Minibinder variants against the bacterial phosphocarrier protein HPr

Target, HPr: MIEREVEIINETGLHTRPGNQFVKLAKTFPCDIIVRRGETEFSAKSLLKLMKVGVSKGDHITIVCDGEKENEAIDALSNFLANLTE

Starting binder, 91 residues: SEEAEDEALDKRNGAGQQAAVAKLFPIIMGKFAELRRKVSREHLMHIIRVQNSFLARVRELRGAGKWARLARYMRQMKSALDQMLEEVDAQ

This is the structural model for those sequences.
């Protein structure tokens, strides 16, 4: 199990397009992937839960990857968030 | 930039972008209806809010004459709705 804190820097956060892309990327990895914001946790592989929670610019989230390819998953997801432009 | 590309498309083929919007709108509204029928109670209010925000954004972009941007936004919304429907159907 590995975790990494990321600040959401892009204007739209993980609402619409960036959120859809984030979830699609998470689904390519076999490990369990959880997003934590404060006391809220949800699967990074659920677009419905991501949309319900709402992740916006300036939020600090923790990505938790546990299982096969966890190191690859956390690198891919954190890099995706760090390179968002919209 | 995407904004510059959208403006160029509206100059070059605004009628084509309007046609795309007209085609996508009923498809998207149908997908919202299907999703609202299928989601659990915990998600329903959020889907309704997304639908209302979508309609408001459509009015805004249409009123501004930004047809290419509206078409792009609608394709993004359709992709998100398709993904949420896949998630619900897998449950």
């Amino acid at each position: 199990m590995i975790e990494r804190e990321v600040e959401i820097i892009n204007e739209t956060g993980l609402h619409t397009r960036p959120g859809n892309q984030f979830v699609k990327l998470a689904k390519t990895f076999p490990c369990d992937i959880i997003v934590r914001r404060g006391e809220t946790e949800f699967s990074a592989k659920s677009l419905l839960k991501l949309m319900k929670v709402g992740v916006s610019k300036g939020d600090h989230i923790t990505i938790v990857c546990d299982g096969e390819k966890e190191n690859e998953a956390i690198d891919a997801l954190s890099n995706f968030l760090a390179n968002l432009t919209e | 930039s995407e904004e510059a590309e959208d403006e160029a498309l509206d100059k070059r083929n605004g009628a084509g972008q309007q046609a795309a919007v007209a085609k996508l709108f009923p498809i998207i509204m149908g997908k919202f209806a299907e999703l609202r029928r299928k989601v659990s109670r915990e998600h329903l209010m959020h889907i309704i809010r997304v639908q209302n925000s979508f309609l408001a954004r459509v009015r805004e972009l249409r009123g501004a004459g930004k047809w290419a941007r509206l078409a792009r936004y609608m394709r993004q919304m359709k992709s998100a709705l398709d993904q949420m429907l896949e998630e619900v159907d897998a449950q």

The site on HPr was mostly helical, with a hydrophobic patch at L47 and L48 among polar and basic residues. On binder helix 4, Q76 lay against target R17, S79 hydrogen-bonded to target N20, Q83 touched target K24 and L47, and M84 covered the leucine pair. Binder E87 hydrogen-bonded to target S46 and the backbone just after it. From binder helix 3, E42, H43 and H46 reached the stretch from target L48 to K52, while E2 on helix 1 formed a salt bridge with target R17.

However plausible, the structures and binding effects described here were all computed, and none was measured. Each variant was built on and compared with the best design so far, called the reference. Residues belong to the binder unless marked as the target's.

1. Checked in silico, E42D looked like a wash. The shorter acid on helix 3 kept the salt bridge to target K52, which suggested that the flexible lysine could reach either side chain. H43 lost its contact with target K49 at no apparent cost, and the starting design remained the reference.

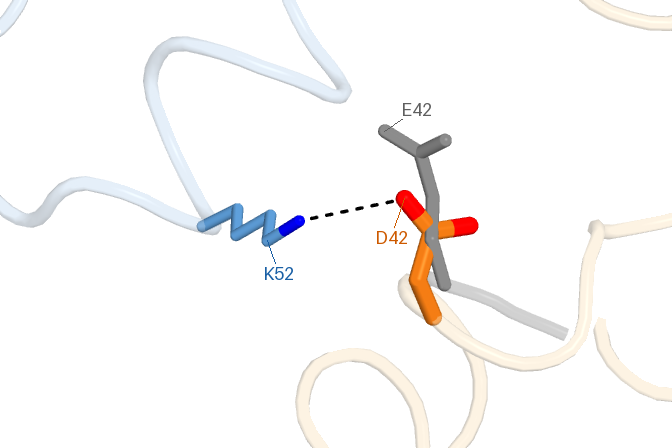
E42D beside target K52, with the old side chain in gray, the new one in orange and the target in blue. These views use one predicted model apiece and draw its polar contacts as dashes; only those that persist from model to model count as bonds in the text.

2. The Q83T variant looked like a far better binder than the reference in the prediction. Glutamine on helix 4 had rested against target K24 and L47; threonine kept the leucine contact and hydrogen-bonded to target N20. Elsewhere, V39 now met target L48, M77 met target T16 and M84 met target M51. A short side chain offering both a hydroxyl and a methyl probably suited this boundary between polar and hydrophobic surface and let the binder settle closer. Q83T was carried forward.

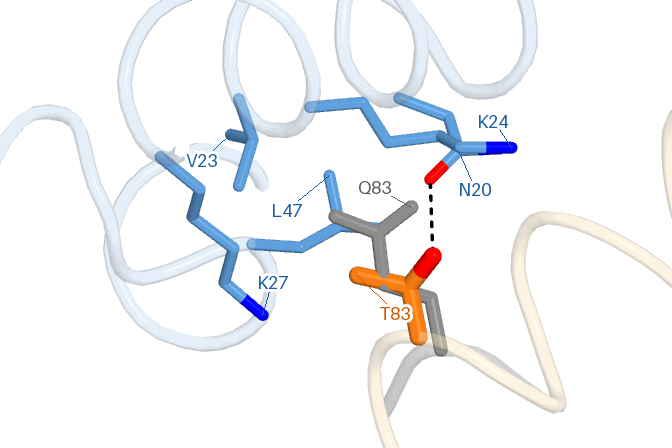
Q83T with target N20, V23, K24, K27 and L47.

3. With K23V/R36L/Q76D in place, the binder was predicted to hold the target more tightly. On helix 4, D76 stayed against target R17 and added a salt bridge to it. Positions 23 and 36, on helix 2, made no lasting contact with the target before or after. The charge pair was the visible change, but no single swap could be credited, and all three entered the reference.

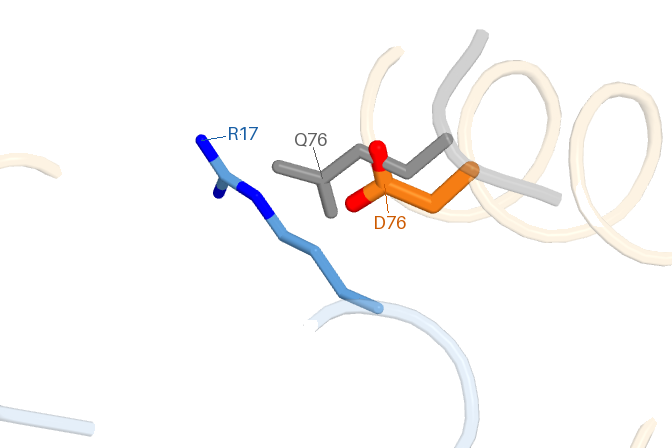
Q76D beside target R17.

4. D76N came out as likely on par with the reference. Asparagine, similar in size but neutral, still lay against target R17 without the salt bridge. That bridge therefore seemed dispensable, and the preceding gain may have come from a shorter side chain here or from the helix 2 swaps. D76 was retained.

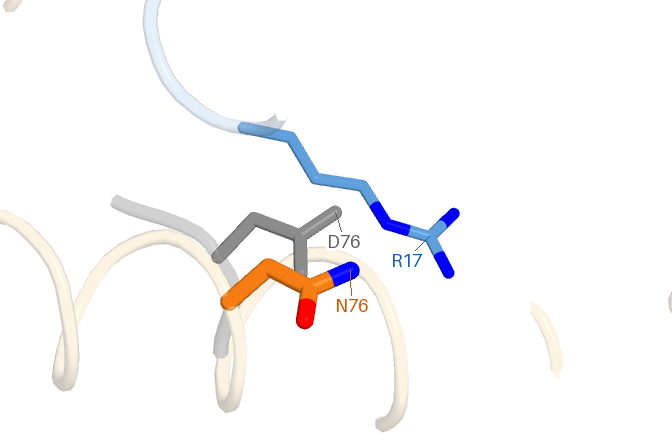
D76N beside target R17.

5. By the model's reckoning, E42Y was as good a binder as the reference. The salt bridge to target K52 gave way to packing and a backbone hydrogen bond with the same lysine, while V39 lost touch with target L48. The gains and losses may have balanced, or the position may have mattered little. E42 stayed.

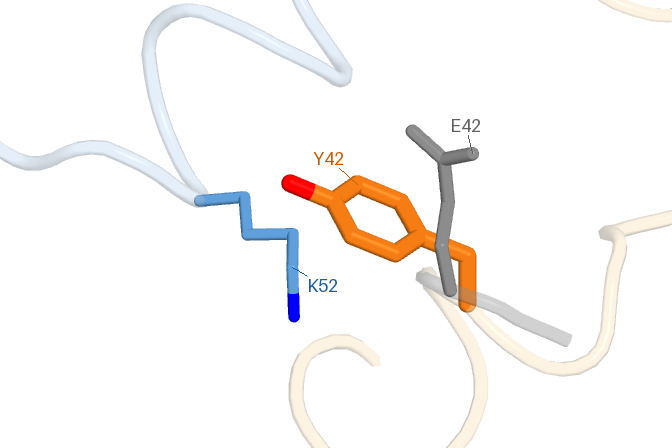
E42Y beside target K52.

6. Checked in silico, D76N/A80Q/E87Y looked like a major downgrade. The variant could not be placed reliably on the target, so its contacts were unknown. In the reference, the small A80 sat against target N20, and E87 hydrogen-bonded to target S46 and the backbone of target L47 and L48. Since D76N alone had been neutral, crowding at position 80 or loss of the E87 carboxylate was the likelier cause. None of these helix 4 swaps was kept.

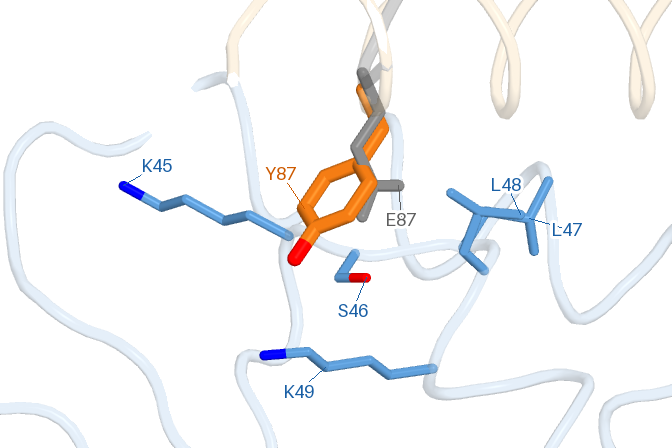
E87Y laid onto the reference pose, with target K45, S46, L47, L48 and K49.

7. The H46V/A80W/E87F variant looked like a far worse binder than the reference, with no dependable binding arrangement predicted. H46 on helix 3 had lain against target M51 and K52. Tryptophan may have been too large for the alanine's place beside target N20, and a phenylalanine side chain could not reproduce the hydrogen bonds of E87. The effects could not be separated, and the reference stood.

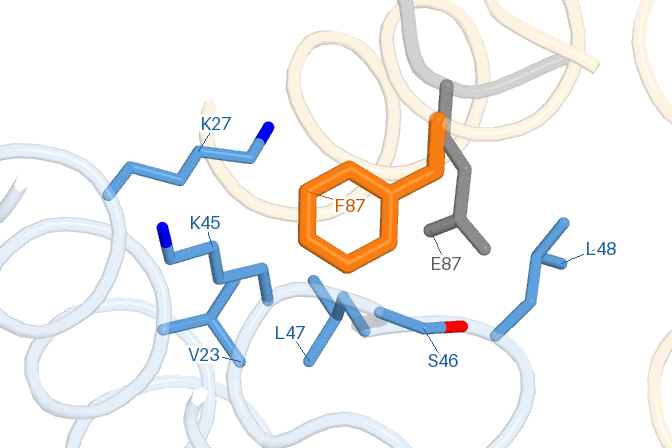
E87F laid onto the reference pose, with target V23, K27 and K45 through L48.

8. With S79N in place, the binder was expected to bind about as before. Serine on helix 4 had hydrogen-bonded to target N20 and K24, whereas the asparagine variant had only a backbone hydrogen bond to target N20 here. The link to the lysine apparently contributed little. S79 was retained.

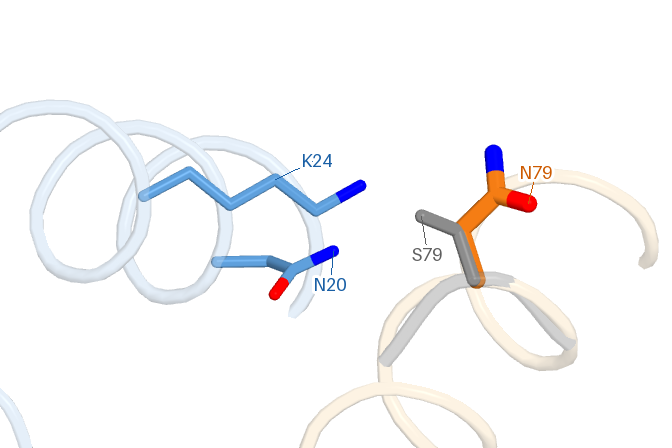
S79N with target N20 and K24.

9. V50L came out as a likely tighter binder than the reference. Both side chains reached from helix 3 to target M51, and M84 gave up its own contact with that methionine. The longer leucine may have filled the hydrophobic space more snugly, although the contacts alone did not explain the gain. V50L was carried forward.

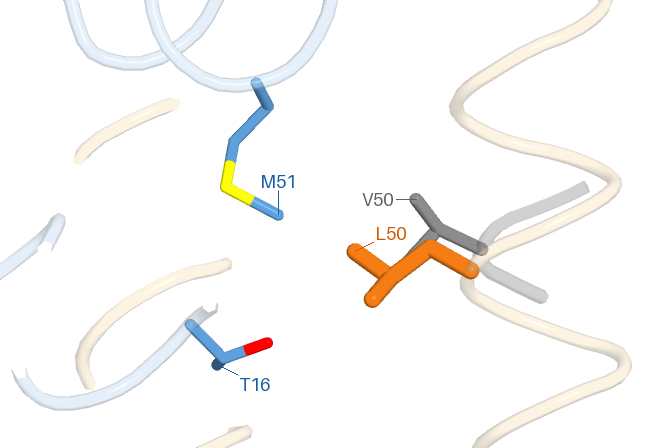
V50L with target T16 and M51.

10. By the model's reckoning, E2D/M77Y/E87L was a much weaker binder than the reference. No trustworthy complex emerged. Previously, E2 had paired with target R17 and M77 had rested on target T16, and either swap could have disturbed that end of the site. Leucine at 87 had no polar group to offer target S46 or the adjoining backbone, a plausible cause that this variant did not isolate. The swaps were dropped.

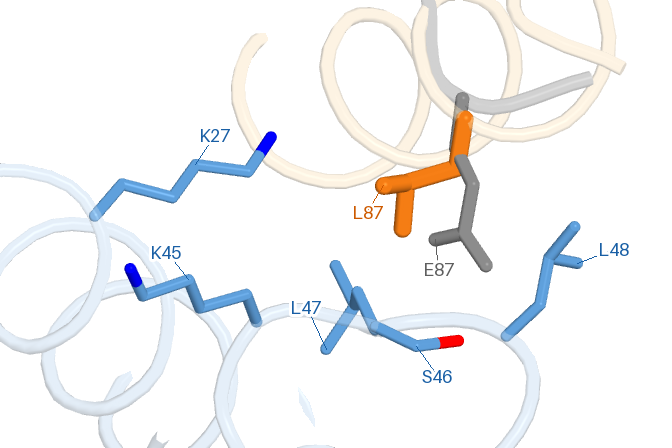
E87L laid onto the reference pose, with target K27 and K45 through L48.

11. With H43Q/D76Y/S79T in place, the binder was predicted to hold the target far more loosely. H43 on helix 3 had spanned target L48, K49 and K52, but glutamine touched only the leucine. Y76 stayed against target R17 with a hydrogen bond in place of the salt bridge, and T79 bonded to target N20 but not target K24. V39 also lost target L48, and H46 lost target M51. New packing of E42 against target K52, and relief of the like-charge approach between R72 and target R17, apparently did not compensate. Thinner packing around helix 3 or added bulk at 76 may have been responsible. The reference was unchanged.

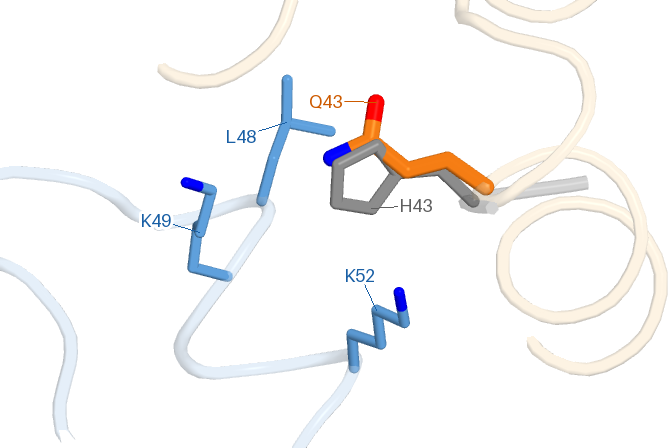
H43Q with target L48, K49 and K52.

12. L35V/L50F/E87M came out as a likely much looser binder than the reference. Methionine at 87 still touched target S46 but lost the glutamate's hydrogen bonds and its contact with target L48. On helix 2, V35 gave up a glancing contact with that same leucine. F50 kept target M51 and reached target T16, which M77 no longer touched. Binder E86 gained a salt bridge to target K27, while S79 lost its bond to target K24. The missing E87 bonds seemed the likeliest cause, though the other swaps may have contributed. None was kept.

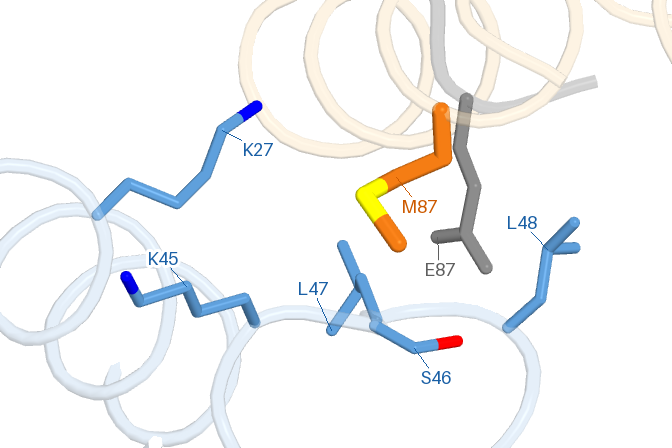
E87M with target K27 and K45 through L48.

13. Checked in silico, Y73F looked like a wash. Neither ring at this helix 4 position made a persistent contact with the target, so the hydroxyl probably had no part in the interface. Y73 stayed.

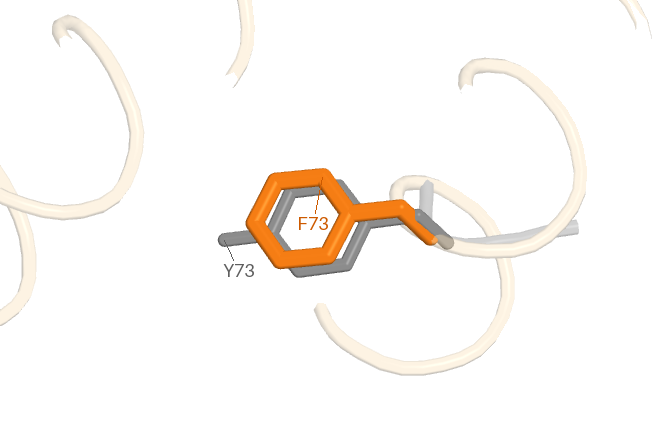
Y73F, with no target residue near enough to be drawn.

14. The R12V/H43F/D76N variant looked neither better nor worse than the reference in the prediction. Position 12 on helix 1 had no stable contact either way, and N76 again touched target R17 without a salt bridge. Phenylalanine at 43 covered target L48, K49 and K52 as histidine had, suggesting that a flat ring suited the leucine and the lysines' hydrocarbon stems. H46 lost its contact with target M51. The reference stood.

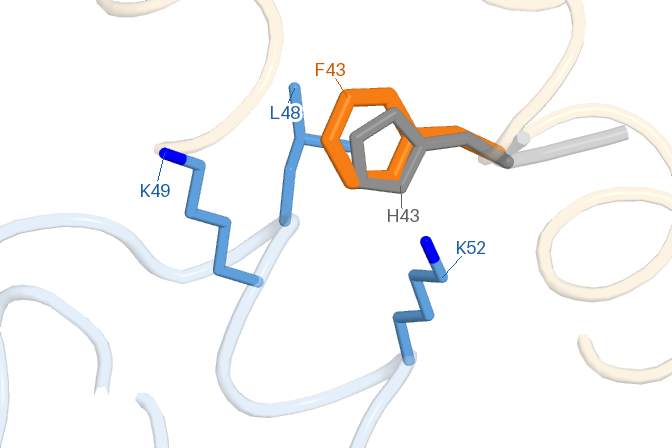
H43F with target L48, K49 and K52.

15. With E87K in place, the binder was predicted to bind far more loosely, and its position on the target became uncertain. Glutamate had met target S46 and the backbone of target L47 and L48 at the start of a helix, where exposed amide groups generally welcome a negative charge. Lysine could not accept those hydrogen bonds and would have brought positive charge near target K45. This lone swap isolated the importance of position 87, and E87 was retained.

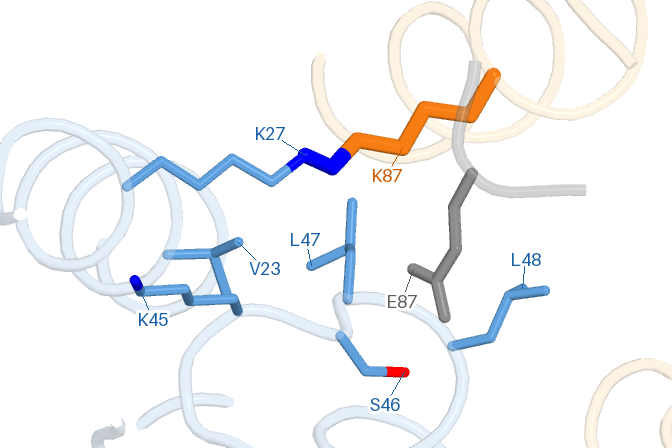
E87K laid onto the reference pose, with target V23, K27 and K45 through L48.

16. By the model's reckoning, H43F/H46T/D76N was as good a binder as the reference. F43 again spanned target L48, K49 and K52, and the smaller T46 preserved the contacts with target M51 and K52. N76 lost only the salt bridge to target R17. Packing, more than histidine chemistry, seemed to be the job of these helix 3 positions. The swaps were not carried forward.

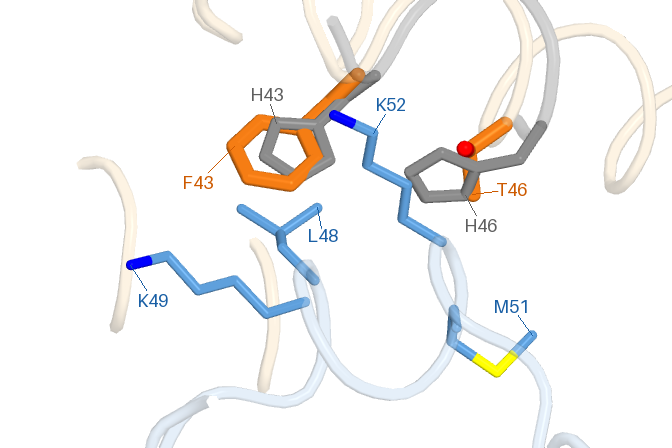
H43F/H46T with target L48, K49, M51 and K52.

The best design overall was variant 9, which differed from the start by K23V/R36L/V50L/Q76D/Q83T. It was predicted to bind far better than the starting binder, with a confidently modelled interface.

Final binder: SEEAEDEALDKRNGAGQQAAVAVLFPIIMGKFAELLRKVSREHLMHIIRLQNSFLARVRELRGAGKWARLARYMRDMKSALDTMLEEVDAQ

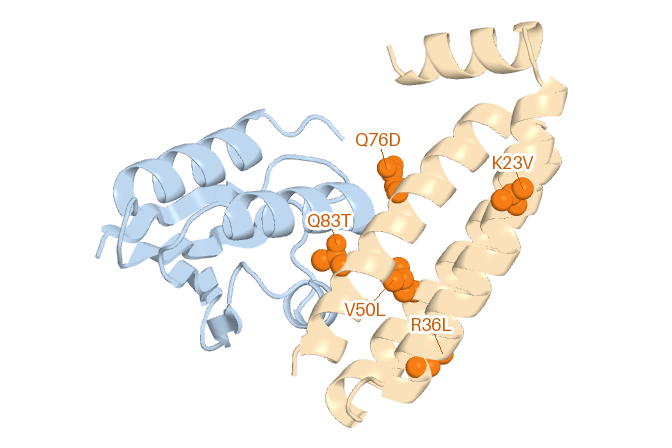
The final complex, with HPr in pale blue, the binder in pale orange and side chains that differ from the start as orange spheres.

Against HPr, the predictions favored an interface carried by helix 4 and supported by helix 3. They favored glutamate at 87 to cap the helix following target S46, compact threonine at 83 between target N20 and L47, and leucine over valine at 50 against target M51. M84 on the target's leucine pair was never varied. A ring at 43, histidine or phenylalanine, preserved broad packing, and aspartate or asparagine served equally at 76 beside target R17. There was latitude for aspartate or tyrosine at 42, threonine at 46 and asparagine at 79. The clearest thing to avoid was replacing E87, since every variant lacking it was predicted to be far worse. Larger residues at 80, tyrosine at 76 or 77, phenylalanine at 50 and glutamine at 43 also warranted caution, though each appeared only alongside other swaps.